Side-chain replacements in a minibinder for a bacterial response regulator

The starting design is a 77-residue minibinder that lays two helices against a DNA-binding response regulator from the Alteromonas/Salinimonas group. Nothing here has been assayed: the structures and all effects on binding are model predictions.

Target sequence, possibly a single domain: MLGKQVLHILVVENDPVTASSITRVMTGLGWQVDFAASGRAAQKLHLEKEYDVVLLDVALPDVEGTQLCAQIKQQQPSPPVLFISATEKGVATLPHHPGDDIAPDVSDIKDIIARCQALATSASFPVSA

Starting design: SEEAEEEIEEDIEELRELEKMIKRVKKRLKKLKKKLKKEDGDDEELKKKIEELKLSIEFLRRFYNRVLEELRRRARQ

In silico complex, binder last:
């Protein structure tokens, strides 16, 4: 089955234009989107709600994005994380975790949508080992 | 209770930060509108940027109202 018709996305992004642009397209698809401008707000939302994908900007100004990703992965079942970046170099240095992905161009929202759908589909069929 | 007061204060501080973000986006929007008036030629990219800024302000206002409703809900408990 091709992924869910309605995805629940957490967007962690400090740039409001980027967050708004992505959220508008996702909402237009019928998806439910929550927004966090900081790691603290994202941690609160992650603990209170379940998400199909967490969209995480690695260009946040600290290790907070990396720490948030580690916190998300500690809780099972954990949502896949889609990393986005304002800089190509930041994305290239990220470790690739199993079940996560990287969208290298934040302006390519069609690509971001396709990657979210693929991640949500893969997470729906977890395979031990 | 002291825990409820701290959660309310955190929400108030989040609202203040969102207001600051909205002000910054509005300032950028004003600058781009001035630039659009000065440019005669190919303005389509600038028009798109201006529209994106307007939509981001509306997005931030919706998020602000959502945080405000959460704050009001907590204060009633």
């Amino acid at each position: 089955m091709l992924g869910k018709q309605v995805l629940h996305i957490l967007v962690v992004e400090n740039d409001p234009v980027t967050a708004s642009s992505i959220t508008r397209v996702m909402t237009g698809l019928g998806w439910q989107v929550d927004f966090a401008a900081s790691g603290r707000a994202a941690q609160k939302l992650h603990l209170e709600k379940e998400y199909d994908v967490v969209l995480l900007d690695v260009a946040l100004p600290d290790v907070e994005g990396t720490q948030l990703c580690a916190q998300i992965k500690q809780q099972q079942p954990s949502p896949p994380v889609l990393f986005i970046s304002a800089t190509e170099k930041g994305v290239a240095t990220l470790p690739h975790h199993p079940g996560d992905d990287i969208a290298p161009d934040v302006s390519d929202i069609k690509d971001i949508i396709a990657r979210c759908q693929a991640l949500a589909t893969s997470a729906s069929f977890p395979v031990s080992a | 209770s002291e825990e409820a007061e701290e959660e309310i204060e955190e929400d108030i501080e989040e609202l203040r930060e969102l207001e600051k973000m909205i002000k910054r986006v509005k300032k950028r929007l004003k600058k781009l509108k001035k630039k659009l008036k000065k440019e005669d030629g190919d303005d389509e990219e600038l028009k798109k940027k201006i529209e994106e800024l307007k939509l981001s302000i509306e997005f931030l206002r919706r998020f602000y109202n959502r945080v405000l409703e959460e704050l009001r809900r907590r204060a009633r408990q």

On the binder's first helix, E10 and D11 form salt bridges with target R40 and K44, while M21 and V25 rest on target P16. The second helix sets L55, S56, F59, L60 and F63 against the target helix spanning P16 to R24 and the strand residue F35. Each candidate is made from, and compared with, the best design so far, called the template. Replaced residues always belong to the binder, and their contact partners to the target.

The first candidate combines D11I, removing the salt bridge to K44, with F59M, at a ring that covers A19, S20, T23 and F35. The pair is predicted to be neutral, and the template stays. I11 has no steady partner and M59 lies against S20 and R24. Binder E14 gains contacts with A37, S38 and A41, which may offset the losses.

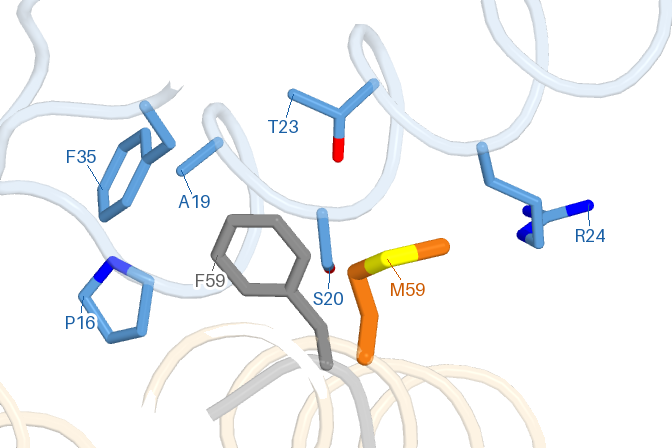
F59M near target P16, A19, S20, T23, R24 and F35, with the old side chain gray, the new one orange and target residues blue. The close-ups each come from a single predicted structure, whose polar contacts are dashed; some don't hold up in repeat predictions, and the text doesn't count them.

R28H alters a first-helix arginine that only grazes D15 and V17. The ranking is essentially unchanged, and the replacement is dropped. H28 makes no lasting contact, suggesting that the arginine contributes little here.

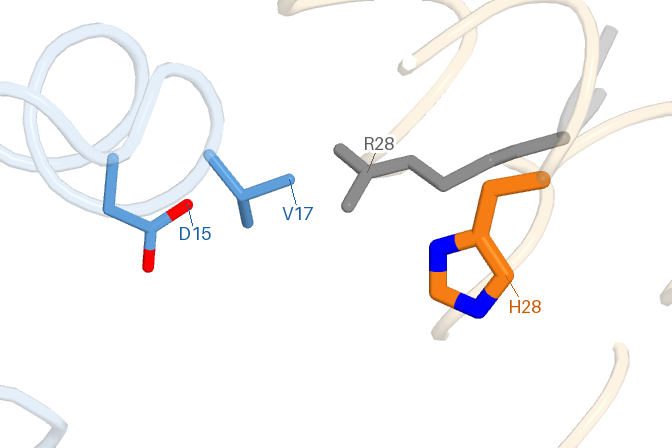
R28H with target D15 and V17.

E10V gives up the salt bridge to R40 and comes with E52D, at a second-helix residue lightly touching V17 and S21. Predicted affinity increases greatly, and this candidate becomes the template. V10 packs against R40, A41 and K44, while D52 has no steady contact. Binder E7 also gains K44, and E14 settles against A36 and A37. A compact nonpolar group plausibly suits the alanine and the aliphatic stems of the basic residues, although the two replacements are not tested separately.

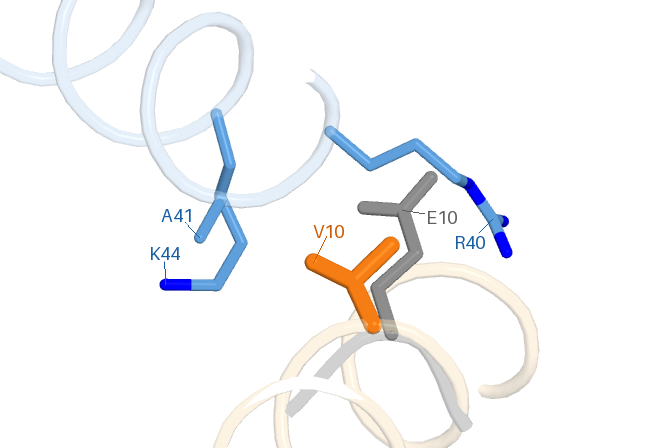
E10V with target R40, A41 and K44, the old binder laid onto the new pose.

V10L enlarges that valine, and F59G strips away the ring lying over A19, S20, T23 and F35. The calculation disfavors the pair, so the template is retained. L10 reaches only R40, G59 loses its hold on the target, and binder S56 leaves P16 and V17, though M21 gains F35. Either a poorer fit of leucine or the loss of packing and helix stability with glycine could be responsible.

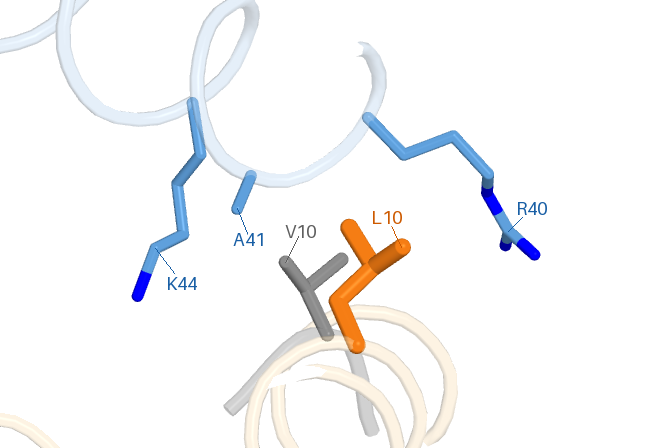
V10L with target R40, A41 and K44.

On the second helix, L55K replaces a leucine resting on R24, and R74G removes an arginine that pairs with E48 but lies near K44. This candidate ranks worse and is set aside. K55 still lies against R24, now bringing like charges together, while G74 has no partner and binder S56 loses V17. Both the repulsion and the missing salt bridge are plausible costs.

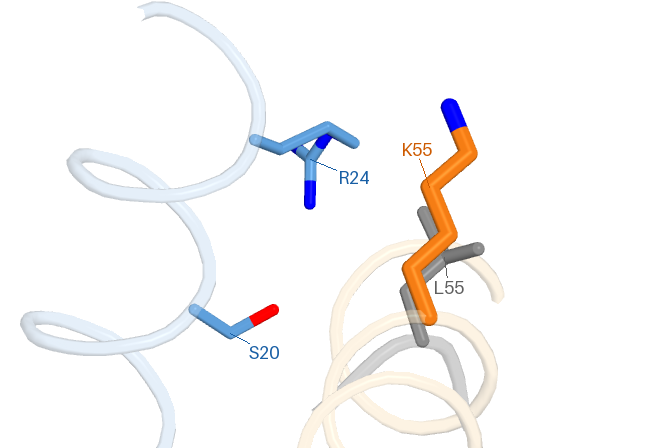
L55K with target S20 and R24.

V10Y is next combined with E14I. The valine sits against R40, A41 and K44; the glutamate packs along A36, A37 and A41 and hydrogen-bonds to S38 and the backbone of A37 and S38. Predicted affinity decreases sharply, and neither replacement is kept. The model cannot place this binder reliably, so new contacts are unknown. Tyrosine may be too bulky, and an isoleucine side chain cannot hydrogen-bond to the loop.

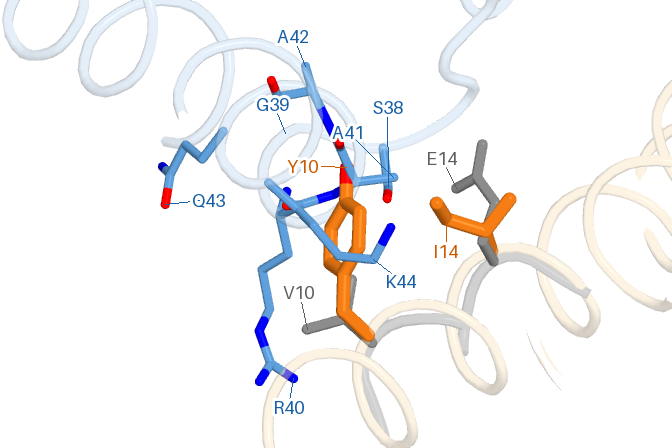
V10Y and E14I with target S38 through K44, the variant laid onto the earlier design's pose.

V10T puts a hydroxyl into the contact with R40, A41 and K44, while D11E lengthens the acid paired with K44. The combination is predicted to be deleterious and is discarded. T10 keeps R40 and K44 but not A41, and E11 merely brushes K44. Binder E14 loses A36 and its bond to the S38 backbone, and R74 parts from E48, although M21 gains A37. Even these conservative changes appear to loosen the seating of the first helix.

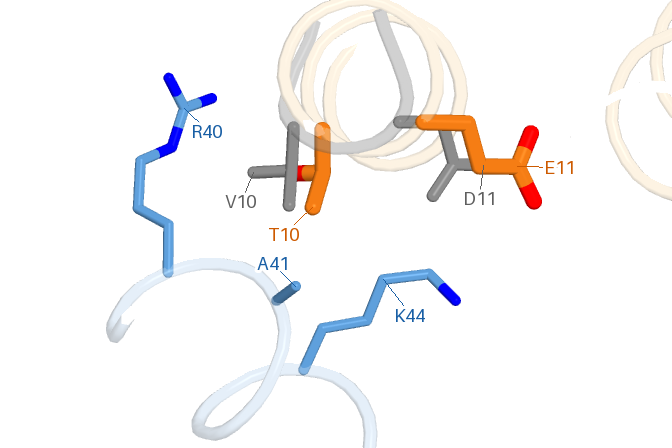
V10T and D11E with target R40, A41 and K44.

E7M replaces a first-helix glutamate that leans on K44 close to the like-charged E48. The calculation shows no clear preference, leaving the template in place. M7 preserves the K44 contact, while binder E14 loses A36. Any benefit from relieving the repulsion seems small or canceled.

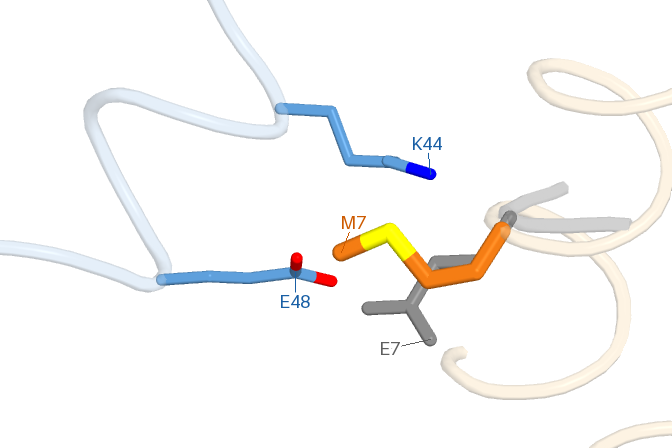
E7M with target K44 and E48.

E13A removes a salt bridge to R40, and E14D shortens the side chain bonded to the A37–S38 loop. The pair ranks far worse and is not carried forward. A13 has no steady contact, D14 only skims A41, and binder V10 loses A41, though M21 gains A37. Aspartate keeps the charge but probably lacks the reach for the loop hydrogen bonds; the lost salt bridge may add to the cost.

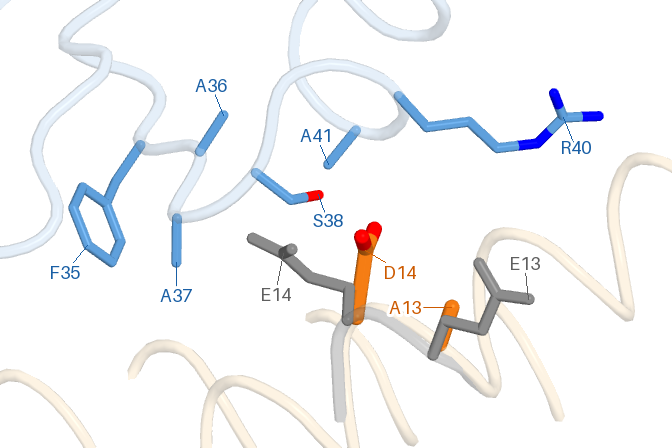
E14D and E13A with target F35, A36, A37, S38, R40 and A41.

F63Q exchanges a second-helix ring that packs on F35 for an amide. The replacement is predicted to be beneficial and enters the template. Q63 still lies against F35, binder R66 now hydrogen-bonds to the F35 backbone, and binder R28 pairs with D15. The slimmer, polar side chain may allow a closer approach to the strand.

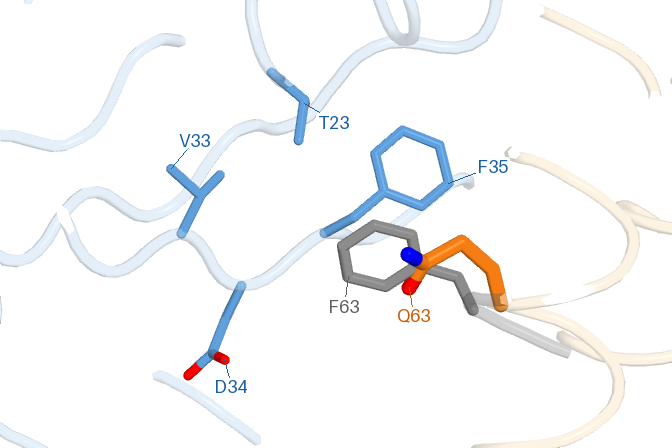
F63Q with target T23, V33, D34 and F35.

E13H alters a glutamate that bridges to R40 but sits near the acidic D62, and R28Q removes the new salt bridge to D15. The calculation favors this candidate, which becomes the template. H13 packs against R40, and Q28 has no steady partner. Histidine may help by keeping contact with R40 without repelling D62, but its share of the gain is not isolated.

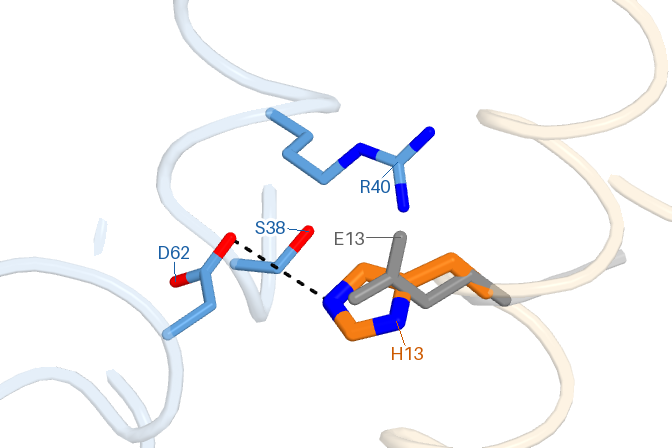
E13H with target S38, R40 and D62.

V25A trims a first-helix residue resting on P16, and A75L enlarges a second-helix residue with no steady target contact. Predicted affinity increases, and both are carried forward. A25 still meets P16, L75 stays off the target, and binder M21 gains D15 and F35. The smaller side chain may let the helix settle closer, though an indirect effect of L75 cannot be excluded.

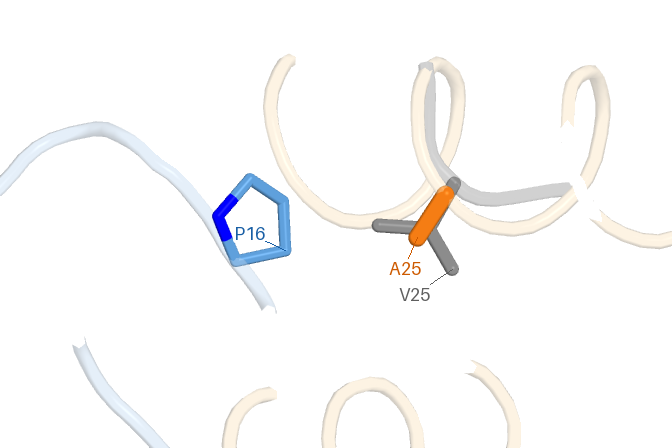
V25A with target P16.

E14P replaces the glutamate bonded to the A37–S38 loop, and Q63R the glutamine on F35. The pair is strongly disfavored by the calculation, and the template stands. The binder shifts, leaving P14 in faint contact with D34 and K49, and R63 against T23 and bonded to the V33 backbone. Binder E17 moves onto F35, A36 and A37, while V10 loses R40, A41 and K44. Proline probably both forfeits the loop bonds and distorts the helix.

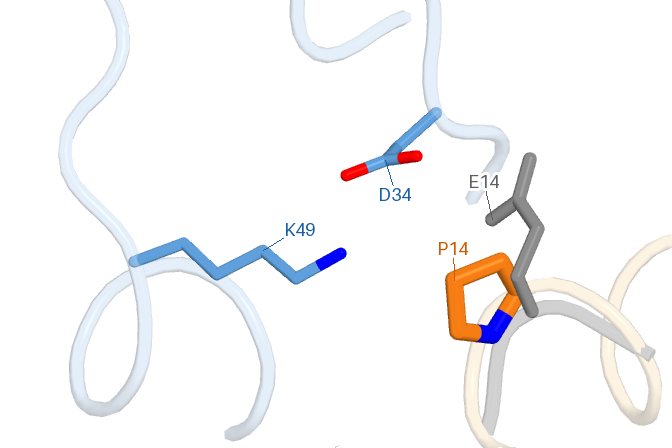
E14P with target D34 and K49, the old binder laid onto the new pose.

D11L removes the salt bridge to K44, while L53F enlarges a second-helix contact with V17. The net effect is predicted to be neutral, so neither is adopted. L11 hardly reaches K44, and F53 packs on V17 as the leucine does. As with D11I, the salt bridge appears dispensable, and the larger ring finds no additional partner.

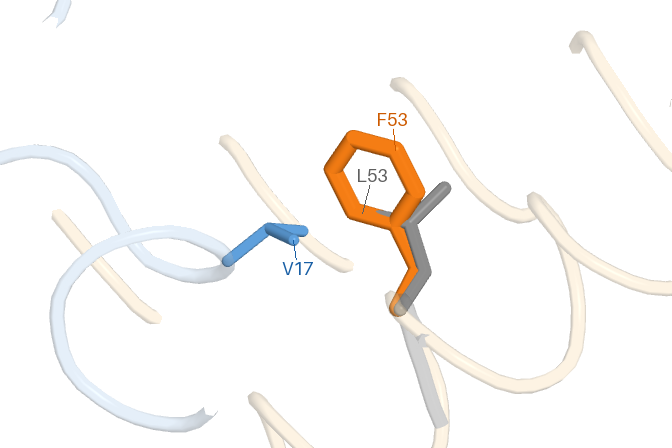
L53F with target V17.

V10E restores the original acid in place of the valine on R40, A41 and K44, and A25S adds a hydroxyl beside P16. The candidate ranks worse and is dropped. E10 only grazes K44, with no return of the R40 salt bridge, and S25 scarcely meets P16. Binder M21 loses D15 and F35, and L53 loses V17. The result is consistent with a preference for nonpolar groups at one or both sites.

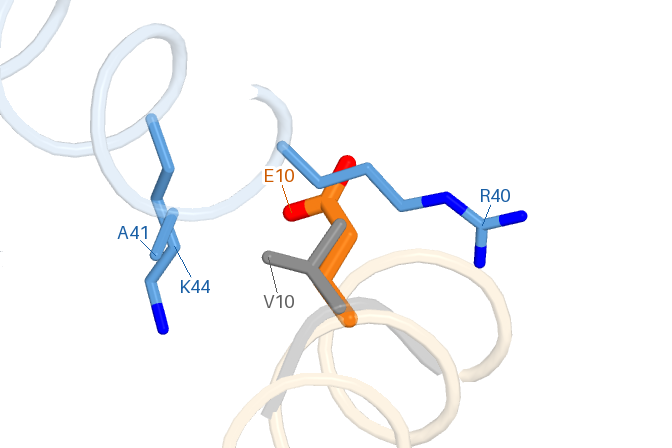
V10E with target R40, A41 and K44.

E14Y places a ring where the glutamate binds the A37–S38 loop, and L60V shortens a second-helix contact with P16. Predicted affinity decreases steeply, and the template is kept. Y14 packs on A36 and A41 and bonds to the F35 backbone instead of the loop, while V60 barely reaches P16. Binder V10 loses R40 and A41, and E17 loses P61, suggesting that the ring pushes the first helix out of position.

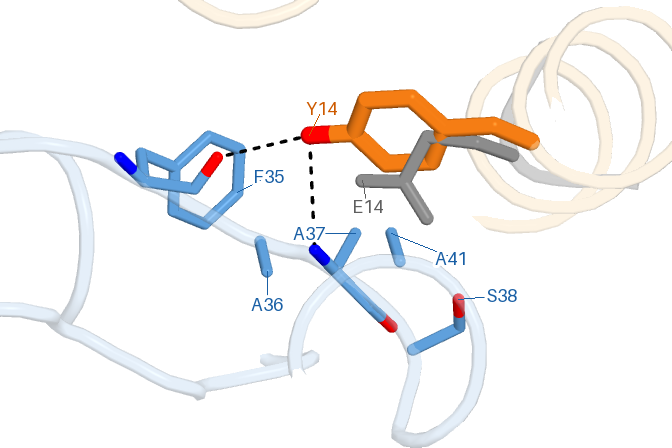
E14Y with target F35, A36, A37, S38 and A41.

D11E lengthens the salt-bridge partner of K44, this time alongside E14W at the loop-binding glutamate. The combination is predicted to be highly deleterious and is rejected. No dependable pose emerges from which to read contacts. Since other replacements of D11 are tolerated, the likelier cause is tryptophan, which is bulky and cannot accept hydrogen bonds as a carboxylate does.

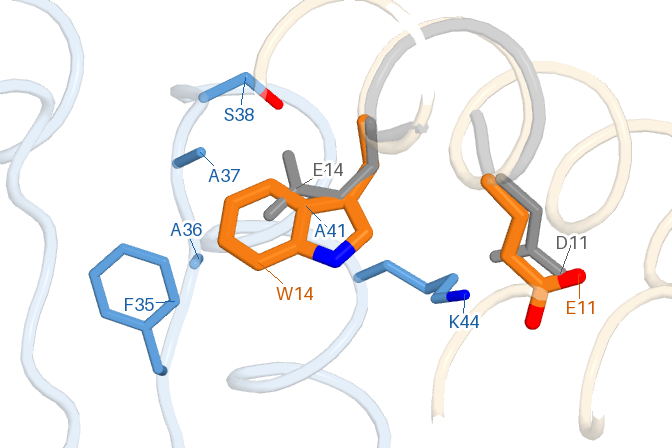
E14W and D11E with target F35, A36, A37, S38, A41 and K44, the variant laid onto the earlier design's pose.

E7R reverses a charge near E48, and R24Y replaces a first-helix arginine that hydrogen-bonds to N14, including its backbone. The candidate ranks about level with the template, which remains. R7 forms a salt bridge with E48 but packs against the like-charged K44, and Y24 trades the hydrogen bonds for contact with P16. The gains and losses may simply balance.

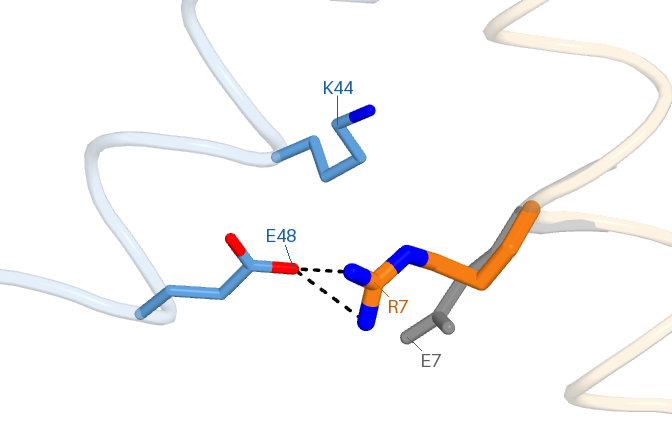
E7R with target K44 and E48.

The best design overall carries E10V, E13H, V25A, R28Q, E52D, F63Q and A75L. It ranks far better than the start, and its interface is predicted with confidence.

Final design: SEEAEEEIEVDIHELRELEKMIKRAKKQLKKLKKKLKKEDGDDEELKKKIEDLKLSIEFLRRQYNRVLEELRRRLRQ

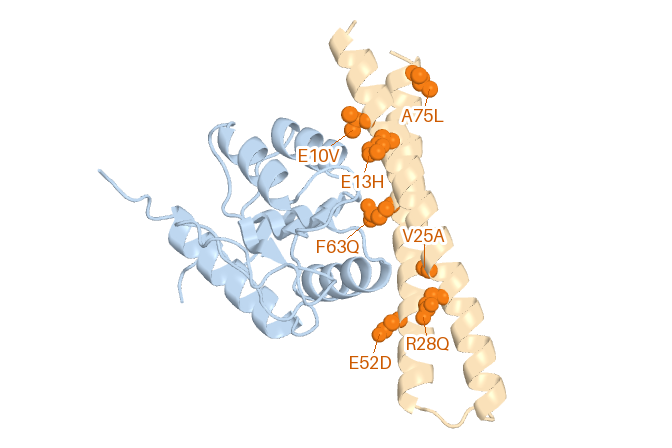
The final complex, with the target pale blue, the binder pale orange and side chains that differ from the start as orange spheres.

For this target, the predictions favor a first helix anchored by glutamate at binder position 14, hydrogen-bonded to the A37–S38 loop, and a compact nonpolar valine at position 10 against target R40, A41 and K44. Every candidate replacing E14 ranks far worse, and every one replacing V10 ranks worse or far worse, although each also carries a second change. Histidine suits position 13, where in the final model it packs on target R40 and hydrogen-bonds to D62.

Around target P16 and V17, the favored design uses nonpolar packing from binder M21, A25, L53 and L60, with position 25 kept small. Binder L55 and F59 cover the adjoining target helix, and glutamine is preferred to phenylalanine at position 63 beside target F35. Positions 7, 11 and 28 appear tolerant, and a salt bridge alone is a poor guide to predicted affinity. The calculations argue against shortened, bulky or helix-breaking residues at 14, larger or polar residues at 10, and probably also glycine at second-helix contacts or a positive charge facing target R24.